Mutating a minibinder against a DUF1059 domain-containing protein

The target is a DUF1059 domain-containing protein from Chloroflexota, or possibly one domain of it: MVRFVRCNALLSLALDASGKGCRYVAKGDSDDDVLKDMSSHLESVHGVDPSGQKETILASTKTHGS

The starting design is an 89-residue minibinder: MRKMKKILKIIIKLLKILVKITSGKKKKEIEEALNTLEEKEKNGLYKAAKTDAKFVKKALEKMIEKEFSGEEKVIAKAIIKAIEEFEAQ

In silico complex, binder last:
Amino acid sequence: MVRFVRCNALLSLALDASGKGCRYVAKGDSDDDVLKDMSSHLESVHGVDPSGQKETILASTKTHGS
Amino acid sequence: MRKMKKILKIIIKLLKILVKITSGKKKKEIEEALNTLEEKEKNGLYKAAKTDAKFVKKALEKMIEKEFSGEEKVIAKAIIKAIEEFEAQ
Repeated sequence: MVRFVRCNALLSLALDASGKGCRYVAKGDSDDDVLKDMSSHLESVHGVDPSGQKETILASTKTHGS
Repeated sequence: MRKMKKILKIIIKLLKILVKITSGKKKKEIEEALNTLEEKEKNGLYKAAKTDAKFVKKALEKMIEKEFSGEEKVIAKAIIKAIEEFEAQ
């Protein structure tokens, strides 16, 4: 079972390092893996403190194909 | 909490107006921001909505400079002001 969340479901209109709309997708076999992946991305790419994003990340995480 | 909910609803209402008066790629981008913020409002995720709105403000500032005209600028500036108030909560 693959769980995922898109960065653009969390941060509207945020840009990636190249100046393009961010299309990053965190994937994993568990919600904890997805949370760790997206938390790292939000911090390193967008300068967002991931501690305040846990709830929205989990709420926005979906199962592949649904 | 009451003030944050009220301000976020104002931001959403103004975004809906902006969607109505924009077209093309601009409209799609504003629709995405509207949908994301509206979902957070429905779920009571005001801290996350505050962070999201910060990025919306940055994008609107750029669009005012490069893409928006007359009425679009007026509405976008109103949204930015409402976001700044939201950030202060």

The site combines a largely hydrophobic stretch of the target, Ala9 to Ala14, where a helix runs into a loop, with a second region from His46 to Thr56. The binder meets it with helices 2 and 3 and the loop between them. All structures and outcomes here are computed predictions, and none has been measured.

Problem: What does K47I, in the binder's helix 3, do to the starting design?

Solution: It is predicted to be helpful and is carried forward. Lys47 rests against the target's Gly52, whereas the shorter, uncharged isoleucine only grazes it. The contacts do not explain the gain.

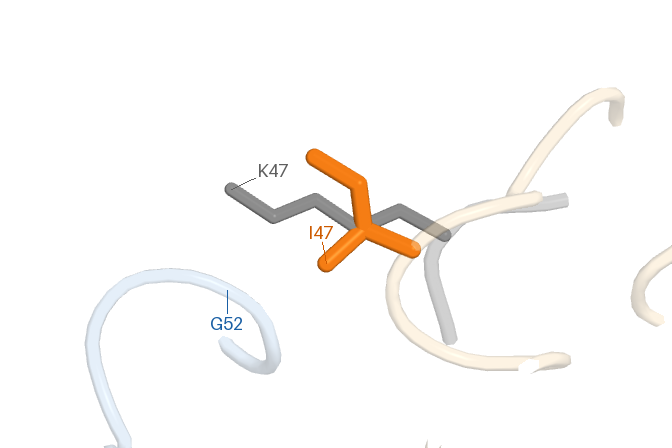
K47I beside target Gly52, with the old side chain in gray, the new one in orange and target residues in blue. In every panel, a dashed line is a polar contact in that particular model; the text goes by what most predictions agree on, which may be fewer bonds.

Problem: How does E32W/F55L, spanning helices 2 and 3, compare with the best design so far?

Solution: It ranks far lower. Glu32 only skirts the target, but Phe55 nestles among target Leu11, Ala14, His46 and Val48. The variant cannot be placed reliably on the target. Either the added bulk at 32 or the lost ring at 55 could be responsible.

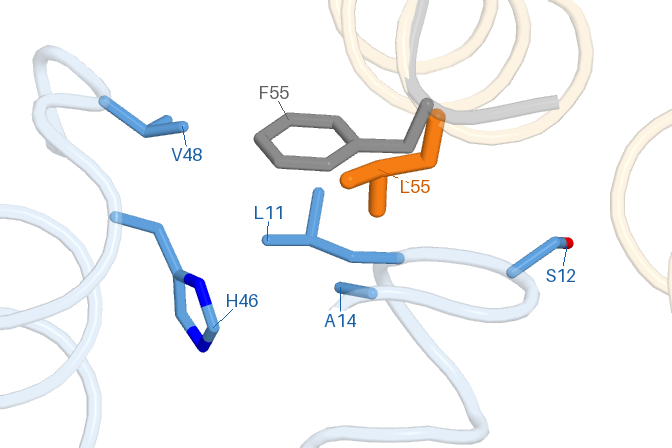
F55L overlaid on the earlier pose, with target Leu11, Ser12, Ala14, His46 and Val48.

Problem: What comes of K40I, in helix 2?

Solution: The predicted loss is large. Lys40 donates a hydrogen bond to the backbone of target Leu10, and with isoleucine no dependable complex emerges. A short, branched, nonpolar side chain may be unable to reach across.

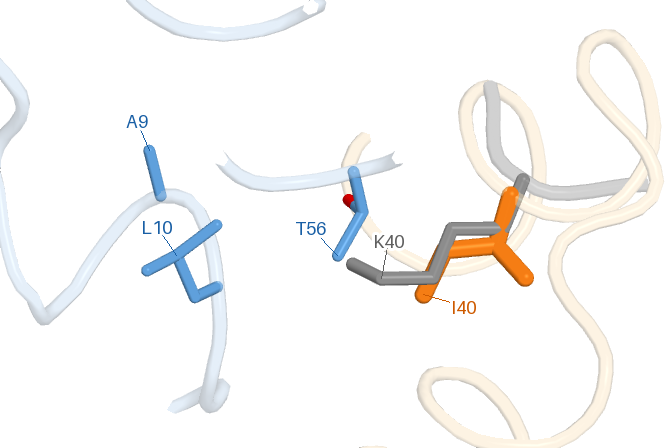
K40I overlaid on the earlier pose, with target Ala9, Leu10 and Thr56.

Problem: How does E29V, earlier in the same helix, fare?

Solution: It is a far poorer predicted binder. Glu29 lies against target Leu13, while the variant's position on the target is uncertain. Although valine is more hydrophobic, its shorter reach and weaker preference for helices may count against it.

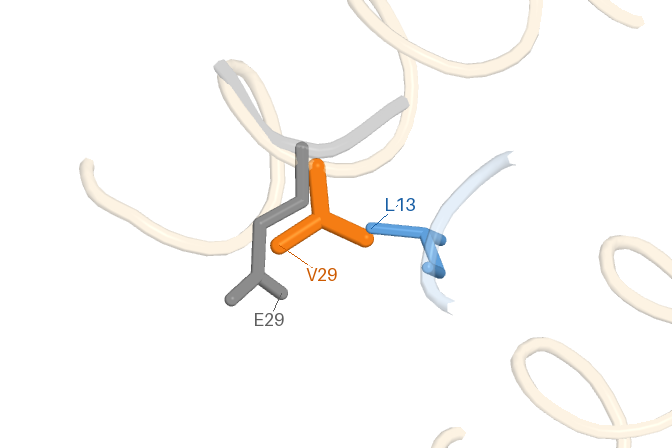
E29V superimposed on the earlier pose, beside target Leu13.

Problem: What happens when E32K reverses a charge in helix 2?

Solution: The variant is far inferior by the score. Glu32 merely brushes target Asn8, Ser12 and Leu13, yet lysine leaves the binding arrangement unresolved. Such faint contacts do not account for the loss.

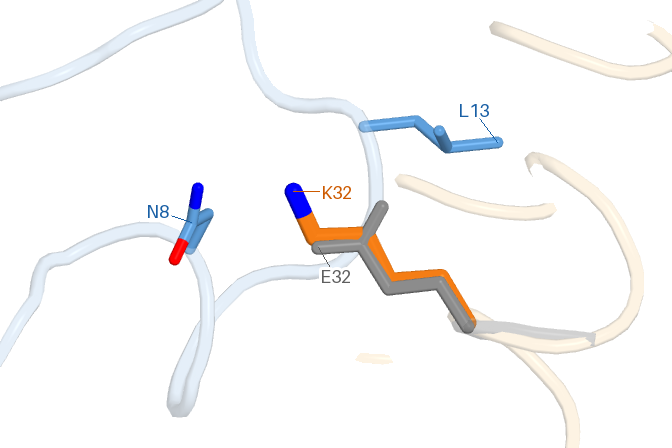
E32K superimposed on the earlier pose, with target Asn8 and Leu13.

Problem: What is the effect of A59L, which enlarges a side chain in helix 3?

Solution: It is predicted to be very harmful. The methyl group of Ala59 sits against target Leu13, and the variant finds no convincing fit. There is probably too little room for leucine.

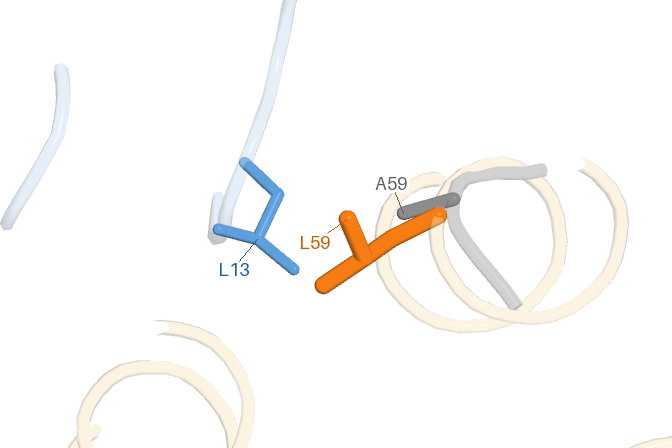
A59L overlaid on the earlier pose, beside target Leu13.

Problem: Where does A48G, also in helix 3, rank?

Solution: It ranks far below the best design so far. Ala48 touches target Thr56, and with glycine the modelled complex becomes unreliable. Removing the methyl group may cost both packing and helix stability in this version of the binder.

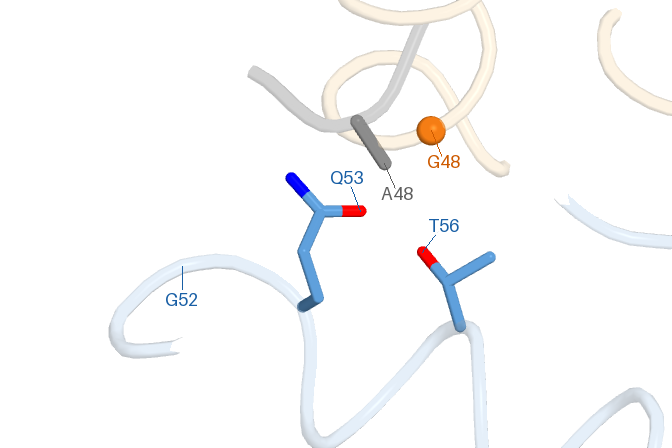
A48G with target Gly52, Gln53 and Thr56.

Problem: How does the design respond to K40M, in helix 2?

Solution: The mutation is predicted to be harmless, ranking about level, and is not kept. Met40 trades the hydrogen bond to target Leu10 for packing against it. Binder Thr36 shifts its packing from target Ala9 to Ser12, while binder Glu32 settles against Ser12 and Ala33 against Leu13. Long and unbranched like lysine, methionine may preserve a reach that isoleucine lacks.

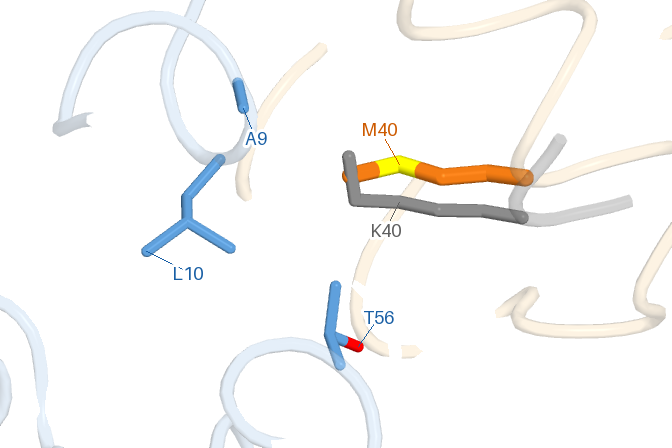
K40M with target Ala9, Leu10 and Thr56.

Problem: What does E32I, a hydrophobic replacement in helix 2, bring?

Solution: It brings a large predicted loss. The glancing contacts of Glu32 give way to a complex too uncertain to interpret. Isoleucine may be ill suited to a probably exposed position at the rim of the interface.

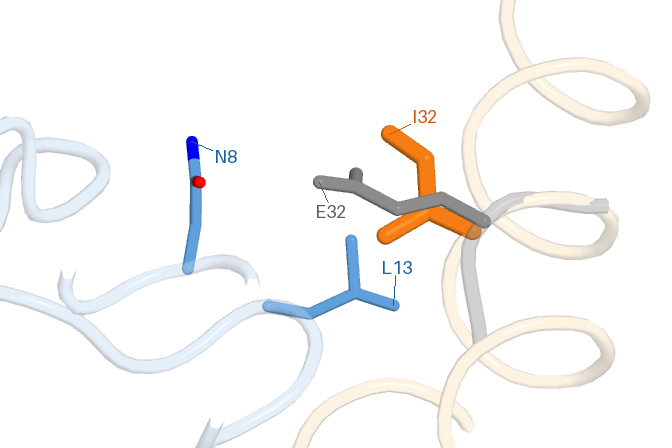
E32I overlaid on the earlier pose, with target Asn8 and Leu13.

Problem: What about E32Y, which puts an aromatic ring there?

Solution: This variant also ranks far lower and has no trustworthy placement. Positive, aliphatic and aromatic replacements all lose, which suggests that glutamate's negative charge matters despite its light contact with the target.

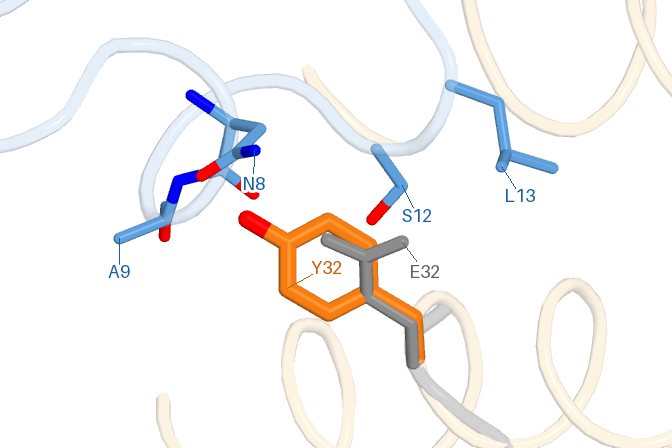
E32Y overlaid on the earlier pose, with target Asn8, Ala9, Ser12 and Leu13.

Problem: How does T36N, an exchange of polar residues in helix 2, turn out?

Solution: It is a far better predicted binder and becomes the best design so far, with K47I retained. Like threonine, Asn36 lies against target Ala9 and hydrogen-bonds to Ser12, but it also bonds to the backbone of Asn8. Elsewhere, binder Thr51 gains packing against target Gln53. The amide extends farther than threonine's hydroxyl, which plausibly lets it bridge Asn8 and Ser12.

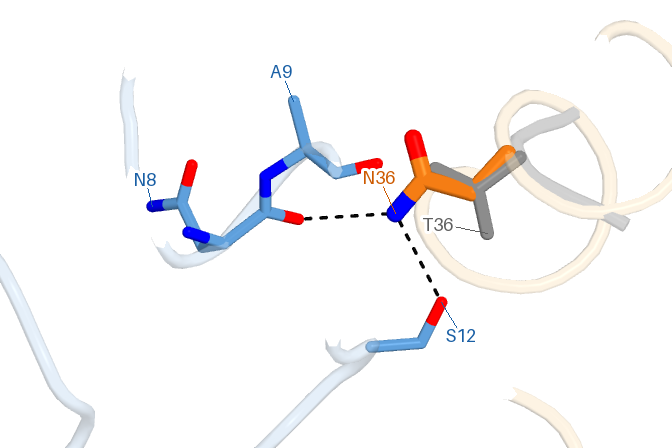
T36N with target Asn8, Ala9 and Ser12.

Problem: With Asn36 one helical turn away, what does K40M do?

Solution: Now it is predicted to be harmful. In this design Lys40 hydrogen-bonds to the backbone of target Ala9 as well as Leu10. Methionine only leans on Leu10, and although binder Ile47 gains contact with target Gly52, that apparently does not repay the lost bonds.

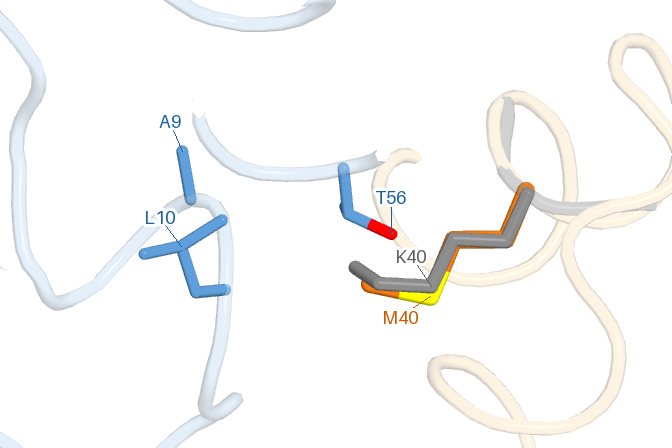
K40M near target Ala9, Leu10 and Thr56.

Problem: What follows from R2H, in helix 1?

Solution: The ranking is essentially unchanged, and Arg2 stays. Neither arginine nor histidine keeps up any contact with the target, consistent with a position outside the interface.

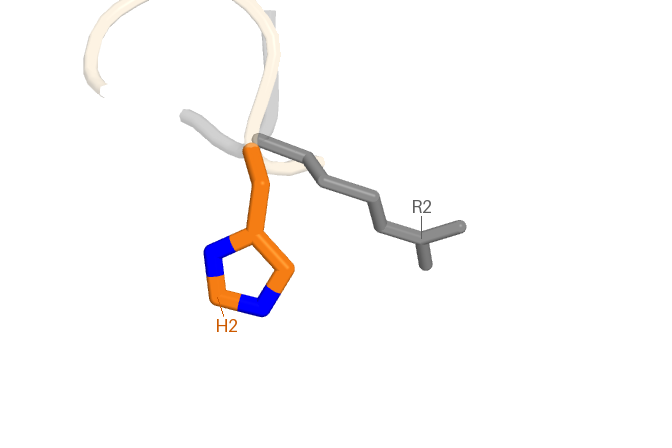
R2H, with no target residue near enough to be drawn.

Problem: How does N36M/K40T, in helix 2, compare with the best design so far?

Solution: It is far inferior by the score. Asn36 and Lys40 hydrogen-bond to the target backbone from Asn8 to Leu10, and without them no reliable complex is predicted. Methionine's side chain cannot donate such bonds and threonine is probably too short, but their effects cannot be separated.

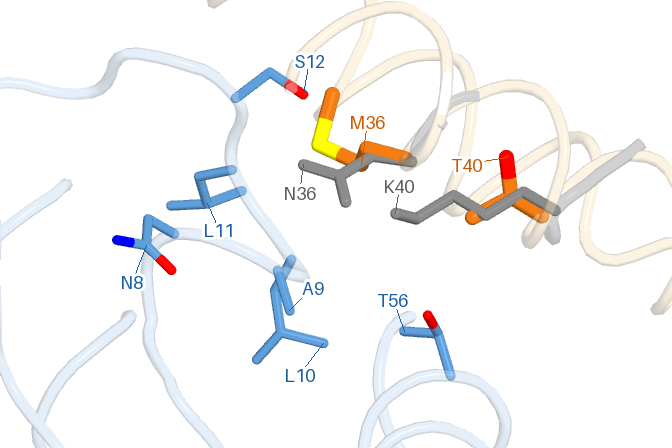
N36M/K40T superimposed on the earlier pose, with target Asn8 through Ser12 and Thr56.

Problem: What is the result of A48G/V56I, both in helix 3?

Solution: The pair gives a predicted gain, and both mutations are carried forward. Where alanine rests on target Thr56, Gly48 only skims Gln53 and Thr56. The larger Ile56 presses against target Ser12, which valine hardly reaches. Binder Leu45 also gains contact with the target's Ala59, and binder Asp52 with its Leu10, suggesting a small resettling of the interface. A48G alone ranks far lower in the earlier design with Thr36, but neither mutation is tested alone in this one, so the credit belongs to the pair.

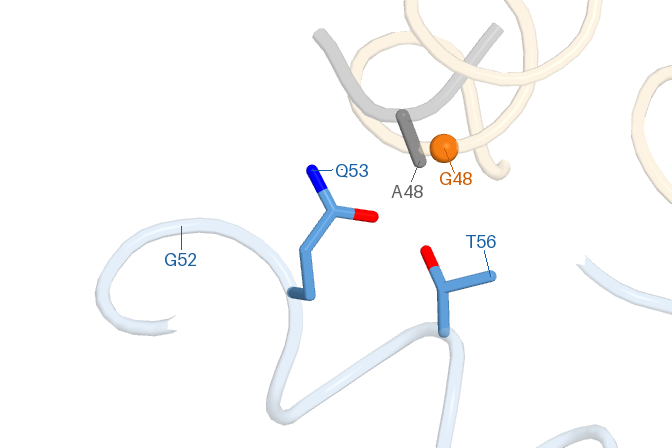
A48G near target Gly52, Gln53 and Thr56.

Problem: What happens when D52N removes a charge from helix 3?

Solution: The variant ranks lower. Asn52 keeps aspartate's hydrogen bonds to the backbone and side chain of target Ser12 but loses its contact with Leu10. A charged carboxylate probably accepts those bonds better than a neutral amide.

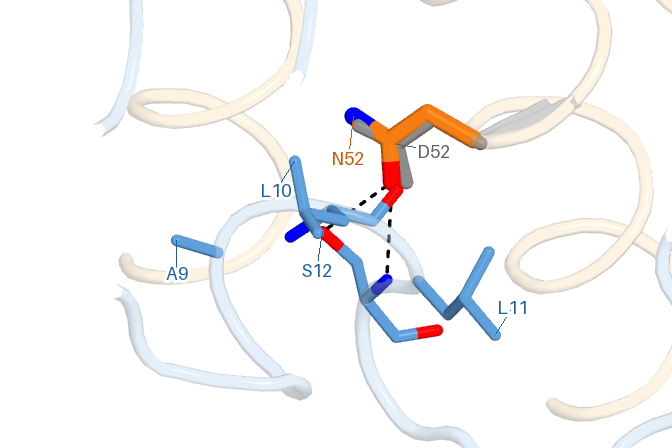
D52N with target Ala9, Leu10, Leu11 and Ser12.

Problem: How does E29Q, the same kind of change in helix 2, fare?

Solution: It is predicted to be harmless but no improvement, so Glu29 stays. Both side chains lie along target Leu13. Together with the valine result, this suggests that length and shape matter more here than charge.

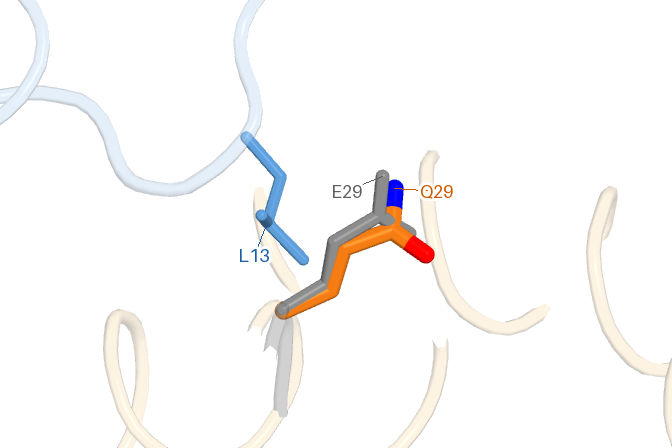
E29Q beside target Leu13.

Problem: What does L45G do in the loop between helices 2 and 3?

Solution: It makes a poorer predicted binder. Leu45 covers Glu55, Thr56 and Ala59 on a target helix, whereas glycine makes no lasting contact. Binder Asp52 also loses touch with target Leu10, so the leucine may help seat the neighboring helix.

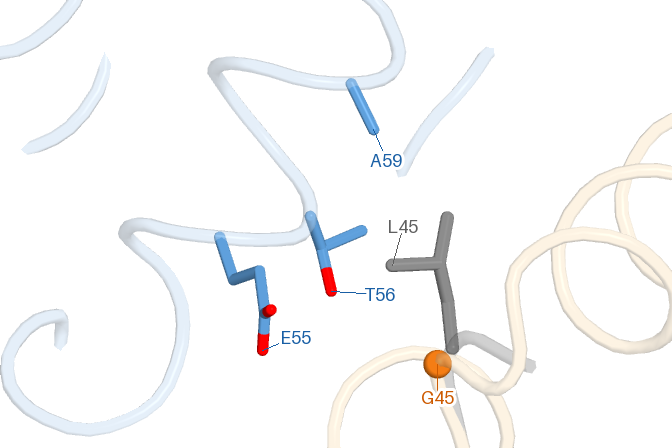
L45G with target Glu55, Thr56 and Ala59.

The best design overall carries T36N/K47I/A48G/V56I, ranks far higher than the start and has a confidently predicted interface: MRKMKKILKIIIKLLKILVKITSGKKKKEIEEALNNLEEKEKNGLYIGAKTDAKFIKKALEKMIEKEFSGEEKVIAKAIIKAIEEFEAQ

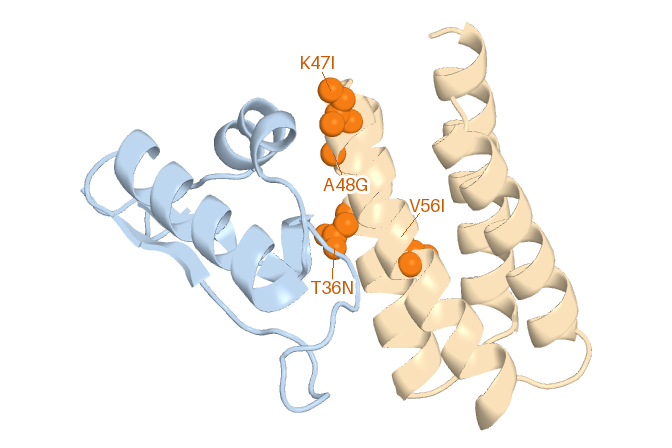
The whole final complex, with the target in pale blue, the binder in pale orange and the side chains that differ from the start as orange spheres.

The predictions favor a binder that offers hydrogen bonds to the target's Asn8 to Ser12 stretch, especially its backbone. Asparagine suits binder position 36, aspartate 52 and lysine 40, which in the final complex bonds to the backbone of target Ala9 and rests against Thr56. Binder Thr51 adds a hydrogen bond to target Gln53.

Around these polar contacts, the favored design fits closely. Binder Leu45 lies on the target helix, and the ring of Phe55, never changed alone, sits among target Leu11, Ala14, His46 and Val48. Target Leu13 is best met by a long side chain at binder position 29 and a small one at 59. Ile47 is favored, as are Gly48 and Ile56 together. The predictions argue against replacing Glu32, putting side chains that branch near the backbone at 29 or 40, adding bulk at 59, neutralizing Asp52 or stripping the side chain from Leu45.